Side-chain edits in a nanobody designed against a DUF2493 domain-containing protein

The target is a DUF2493 domain-containing protein from Synechococcales, or possibly one domain of it: MIVTSGGRDLAWKPAVVEAAIKEAAGGQAVLQLLHGGARGADSLVDRAARRLGWPVVAVSAEWDRYRQAAGPIRNRKMLEAAVMAAAAVEGDVLVLGFPGGAGTRDCLRYAQLLRRSGKSVRVERLH

The starting nanobody, numbered sequentially rather than by an antibody scheme, is: EVQLVESGGGVVQPGGSLRLSCVASRIKFTIPSMAWYRQTPGNQRDWLATIIFFGIIIYADSVKGRFTVSRDNAKNTVYLQMNSLRPEDTALYYCRDLRHDYWGQGTLVTVSS

In silico complex, binder last:
């Protein structure tokens, strides 16, 4: 399982994003990639995953239901879904952080909490 | 406390279809987080498919295109639709609650040639 997070203003070239996620996967089979469905990093990652032939799902925040808490709630649910899906096959979750703002920092912070609690989570930040 | 009951197993000819059900009791599925497995005697349980949050459904390559997972939240039920069945699909089929790590008792599927 791969989970990505990053800024809405990320302007990396598409080929750079594709190379980054391909290298991070390290030739391992990718069961599913999850991202937040926003513009910027999420859109670039979505395109890159599709070009690599990886299954990809956008996990959108429920702004109408949770308003300002929608982003953090979505991030927690997305990471928990990834952990459960990986656990079903005794696999790992790779969390990739692209440059971004507070939402990206919140996502990576929760990923680190899951890792410290004993979940099979790896966190990599990309520059 | 979650209690899981599989049903829908039986005997079917090769190329046939069956639909398995996994019913959760004693608590409502607020968000389904279930996986299907199967086991033959003397072997480990093989993972088949997972359904989790946001409608994420993931299949093992061995069943992709033949098996379909769906859910009915009003009935607290997850289904496994099995099509184009083969003799090698003969097994005891289990559902698993991924959140609480509970297993059902299993339902037997026999595909006789």

All structures and binding outcomes here are predictions drawn from modeled interfaces, and none is measured.

The first variant puts serine in place of the nanobody's Ala35, a CDR1 residue that grazes Ala88 in a target helix. Predicted affinity decreases sharply, and no reliable pose emerges. A hydroxyl may be poorly accommodated here, although so light a contact does not explain the size of the loss.

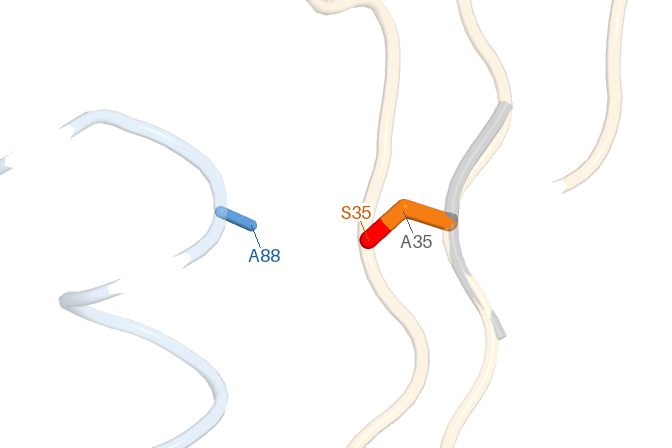
Serine in place of Ala35, overlaid on the earlier pose near target Ala88, with the old side chain gray, the new one orange and target residues blue. Each close-up shows one of several predicted models, with close polar atoms joined by dashes; some don't hold up in repeat predictions, and the text doesn't count them.

The next variant combines tryptophan in place of Ile52, which packs against target Ala81 from CDR2, with methionine in place of Arg96, which brushes target Ala87 and Ala88 from CDR3. It underperforms the starting design in silico by a wide margin. Its binding mode is unresolved, and this pairing alone cannot separate added bulk from lost charge.

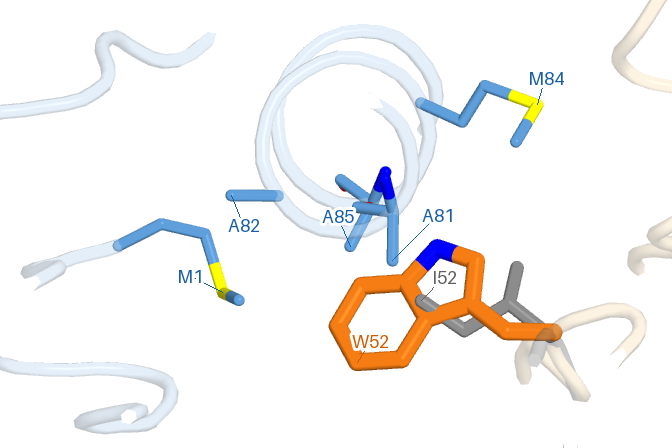
Tryptophan in place of Ile52, overlaid on the earlier pose near target Ala81, Met84 and Ala85.

Methionine in place of Arg96 is then tested alone, altering only the position that skims target Ala87 and Ala88. Predicted affinity again decreases steeply, with no dependable pose. This edit could account for the previous loss by itself. The arginine's faint contacts offer no explanation, though it may help shape CDR3.

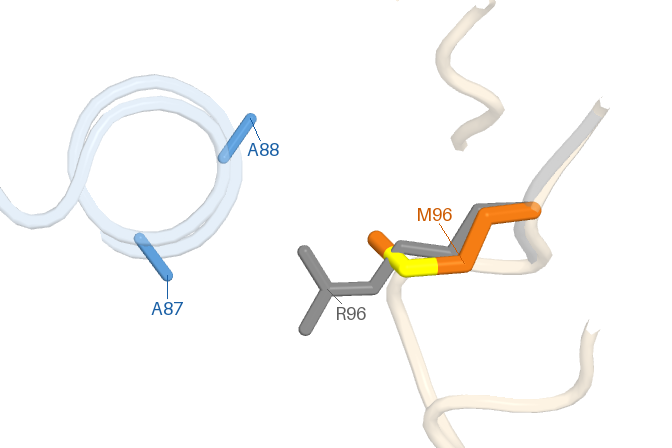
Methionine in place of Arg96, overlaid on the earlier pose near target Ala87 and Ala88.

Glycine in place of Ala35 removes the methyl group beside target Ala88. The variant strongly underperforms in silico and cannot be placed with confidence. Since serine also fares badly, alanine may supply a close nonpolar fit or steady the nanobody's local structure.

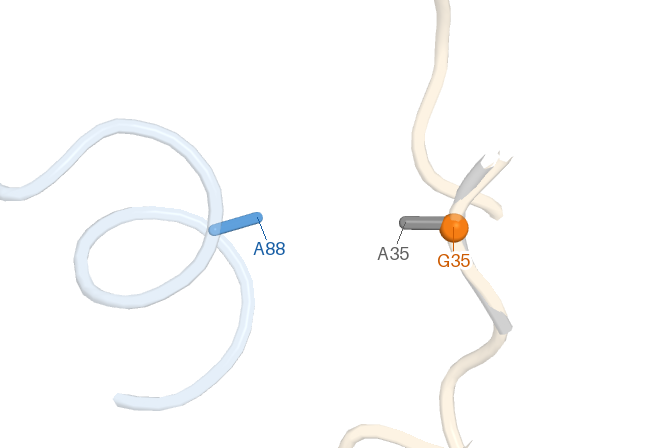
Glycine in place of Ala35, overlaid on the earlier pose near target Ala88.

Two CDR2 edits follow: asparagine in place of Thr50, which lightly touches target Ala85 and Ala88, and asparagine in place of Phe53, which rests on target Ala81. Predicted affinity decreases, and the pose is uncertain. Amides may be poor partners for these alanines, but neither edit is isolated.

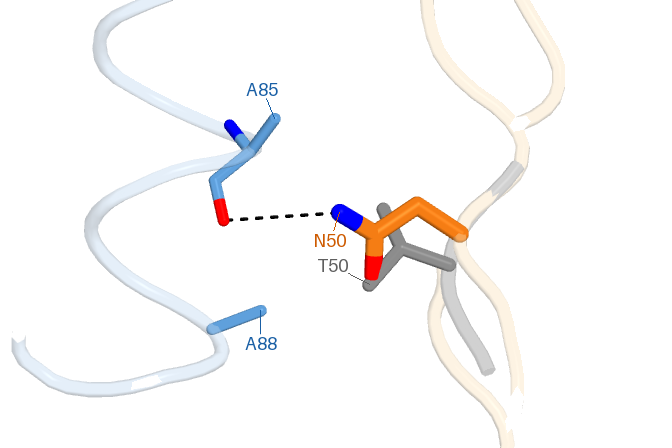
Asparagine in place of Thr50, with target Ala85 and Ala88.

Another variant has lysine in place of Ile52 and tyrosine in place of Phe53, changing two residues that lie against target Ala81. A large decrease in predicted affinity follows. No trustworthy pose is available to show whether the long, positive side chain, the added hydroxyl or both are responsible.

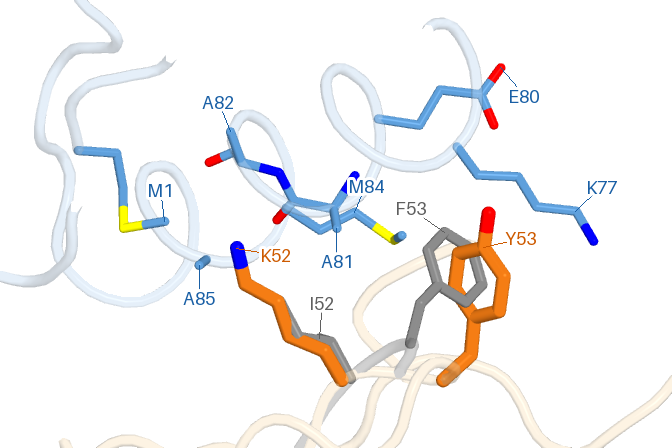
Lysine in place of Ile52 and tyrosine in place of Phe53, overlaid on the earlier pose near target Lys77, Glu80, Ala81 and Met84.

Alanine in place of Ile52 shortens a side chain that packs on target Ala81. Predicted affinity is essentially unchanged, so the starting design remains the current lead. The alanine only grazes Ala81, while nanobody Thr50 now packs against target Ala85. Either that gain offsets the loss, or the isoleucine's bulk contributes little.

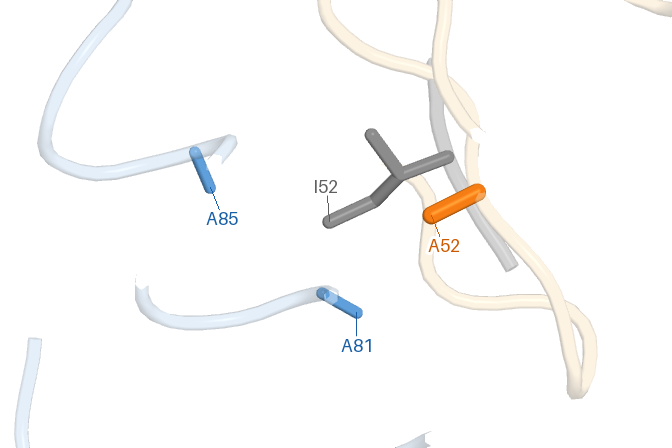
Alanine in place of Ile52, with target Ala81 and Ala85.

In CDR3, tryptophan in place of Leu98 enlarges a residue seated against target Met84 and Ala88. This variant underperforms markedly in silico and has no convincing pose. The rigid indole may fit poorly where leucine matches the helix surface.

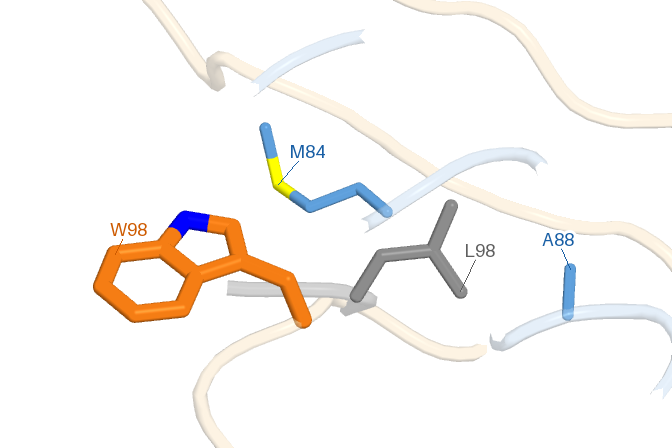
Tryptophan in place of Leu98, overlaid on the earlier pose near target Met84 and Ala88.

Histidine in place of Arg99 changes the adjacent CDR3 residue, which makes only glancing contact with target Met84. Predicted affinity decreases, and the placement becomes unreliable. The arginine's reach or positive charge may matter, though its contact in this lead does not show why.

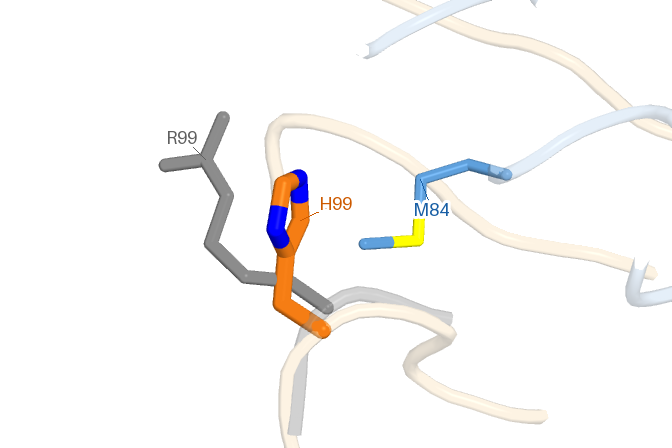
Histidine in place of Arg99, with target Met84.

The following variant pairs asparagine in place of CDR1 Ile31, which has no stable target contact, with phenylalanine in place of Ile52, which sits on target Ala81. It underperforms the current lead substantially in silico, without a settled pose. The ring could crowd the helix, or the asparagine could disturb CDR1.

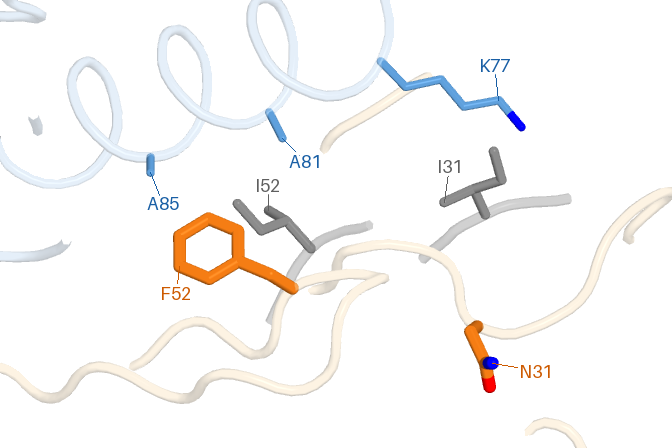
Phenylalanine in place of Ile52 and asparagine in place of Ile31, with target Lys77, Ala81 and Ala85.

Arginine in place of Ser33, a CDR1 residue packed against target Met84, is combined with asparagine in place of Thr50, which skims target Ala85 and Ala88. Predicted affinity decreases greatly, and the binding mode is undefined. Both variants carrying Asn50 lose ground, which casts suspicion on it, but the arginine may also be too long for its site.

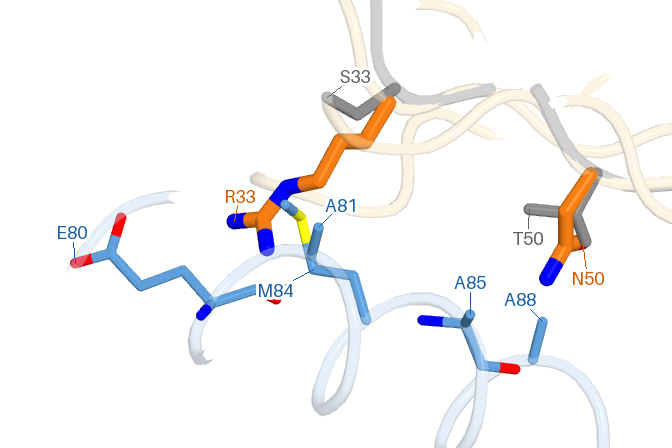
Arginine in place of Ser33 and asparagine in place of Thr50, overlaid on the earlier pose near target Glu80, Met84, Ala85 and Ala88.

Next come tryptophan in place of Ala35, beside target Ala88, and tryptophan in place of Phe54, a CDR2 residue that contacts Val59 on a target strand and Lys77 on a helix. The pair heavily underperforms in silico and yields no credible pose. Crowding is plausible at either site, and position 35 has already proved sensitive to much smaller changes.

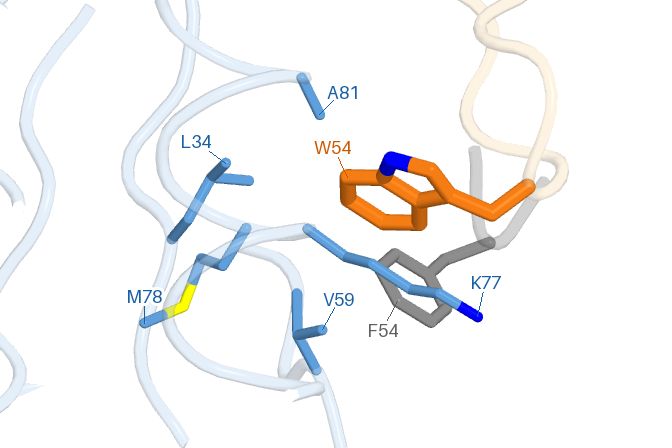
Tryptophan in place of Phe54, overlaid on the earlier pose near target Leu34, Val59, Lys77 and Ala81.

Isoleucine in place of Thr50 keeps a branched side chain, without the hydroxyl, at the position that brushes target Ala85 and Ala88. Predicted affinity increases, and this variant becomes the current lead. Ile50 packs against Ala88, and nanobody Phe53 gains contact with target Lys77, while Ser33 loosens from target Met84. A larger, fully nonpolar side chain probably suits the alanine-rich surface better, consistent with the losses seen in the asparagine variants.

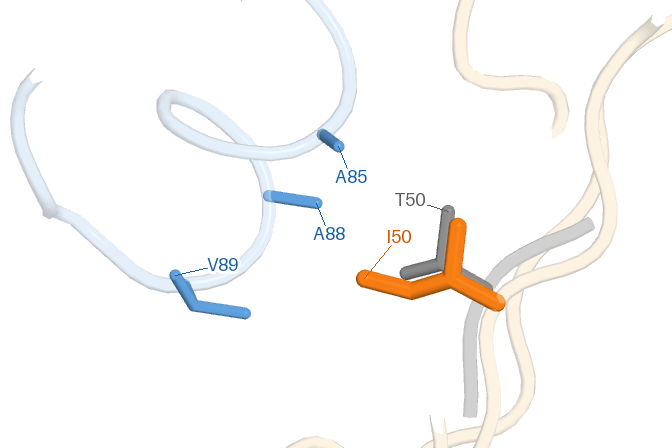
Isoleucine in place of Thr50, with target Ala85, Ala88 and Val89.

With Ile50 retained, the next variant adds histidine in place of Ser33, now only grazing target Met84, and glutamate in place of Ile52, which packs on target Ala81. It outperforms the current lead in silico by a wide margin, and both edits are carried forward. His33 packs against Ala81 and Met84, and Glu52 keeps the Ala81 contact. Elsewhere in the nanobody, Ile50 gains target Ala85, Arg99 forms a salt bridge with target Glu80, and Phe53 leaves Ala81. Fuller coverage of the helix and the new ion pair probably contribute, but neither edit can be credited separately.

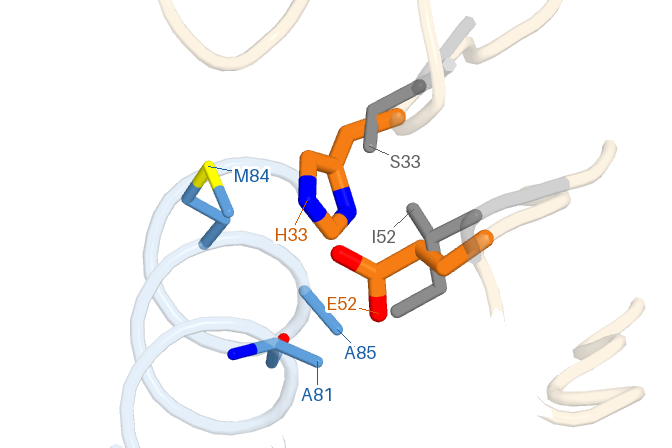
Glutamate in place of Ile52 and histidine in place of Ser33, with target Ala81, Met84 and Ala85.

On that background, serine in place of Phe54 alters the contact with target Val59 and Lys77, and asparagine in place of Leu98 alters the contact with target Met84 and Ala88. Predicted affinity decreases drastically, and no secure pose remains. Both edits turn hydrophobic packing residues polar, a likely cause of the loss, although their shares are unknown.

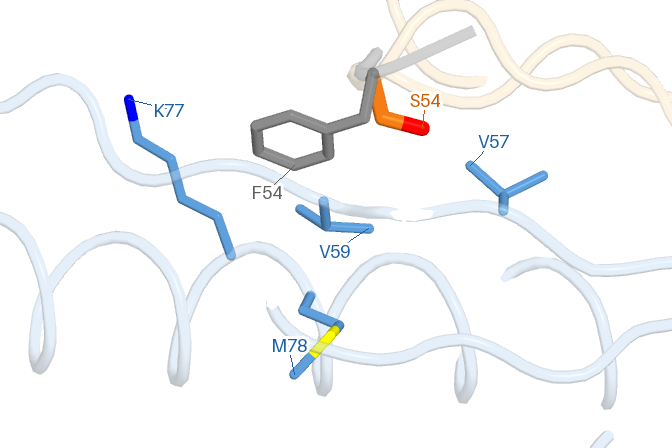
Serine in place of Phe54, overlaid on the earlier pose near target Val57, Val59, Lys77 and Met78.

A further variant carries valine in place of CDR1 Met34 and glutamate in place of Phe53, neither of which holds a persistent target contact in the current lead. It outperforms that lead in silico, and both edits are kept. The new residues also lack steady contacts, but nanobody Phe54 gains target Ala81 and Ile56 packs on target Val57, while His33 loses Ala81. The benefit appears indirect, perhaps through a reseating of the loops, and cannot be assigned to one edit.

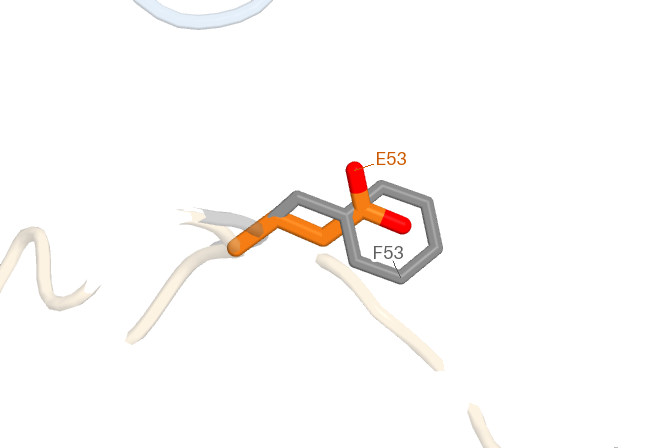
Glutamate in place of Phe53, with no target residue near enough to be drawn.

This variant, carrying His33, Val34, Ile50, Glu52 and Glu53, is the best overall. Its interface is confidently modeled, and its predicted affinity is far above that of the starting design. Its sequence is: EVQLVESGGGVVQPGGSLRLSCVASRIKFTIPHVAWYRQTPGNQRDWLAIIEEFGIIIYADSVKGRFTVSRDNAKNTVYLQMNSLRPEDTALYYCRDLRHDYWGQGTLVTVSS

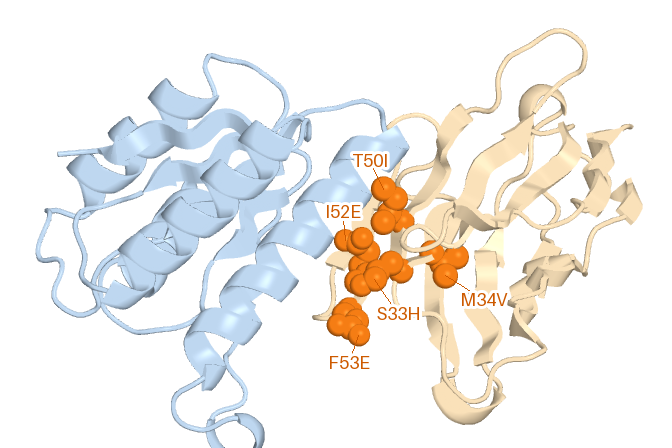
The final complex, with the target pale blue, the nanobody pale orange and the side chains that differ from the start as orange spheres.

For this target, the predictions favor closely fitted, mostly nonpolar packing along the helical surface from Lys77 to Val89. Nanobody Ile50 covers target Ala85 and Ala88, Leu98 lies on Met84 and Ala88, and Phe54 spans Val59, Lys77 and Ala81. These sites appear to suit aliphatic side chains at 50 and 98 and a phenyl ring at 54. Histidine at 33, against target Met84, and glutamate at 52, against Ala81, are favored as a pair, and Arg99 supplies a positive partner for target Glu80. Position 53 needs no aromatic contact in the final design.

Several unedited nanobody residues complete the modeled interface. Framework Tyr37 hydrogen-bonds to the backbone of target Ala88, and Trp47 packs on Val89. In CDR2, Ile56 meets target Leu34 and Val57, Ile57 makes a backbone hydrogen bond to Gln32, and Ile58 packs on Met1, Leu31 and Gln32.

The predictions favor keeping the nanobody's Ala35 and Arg96 despite their faint contacts, and avoiding tryptophan at 98 and histidine at 99. On the weaker evidence of paired edits, they also disfavor asparagine at 50 or 98, serine or tryptophan at 54, arginine at 33, and lysine or aromatic rings at 52.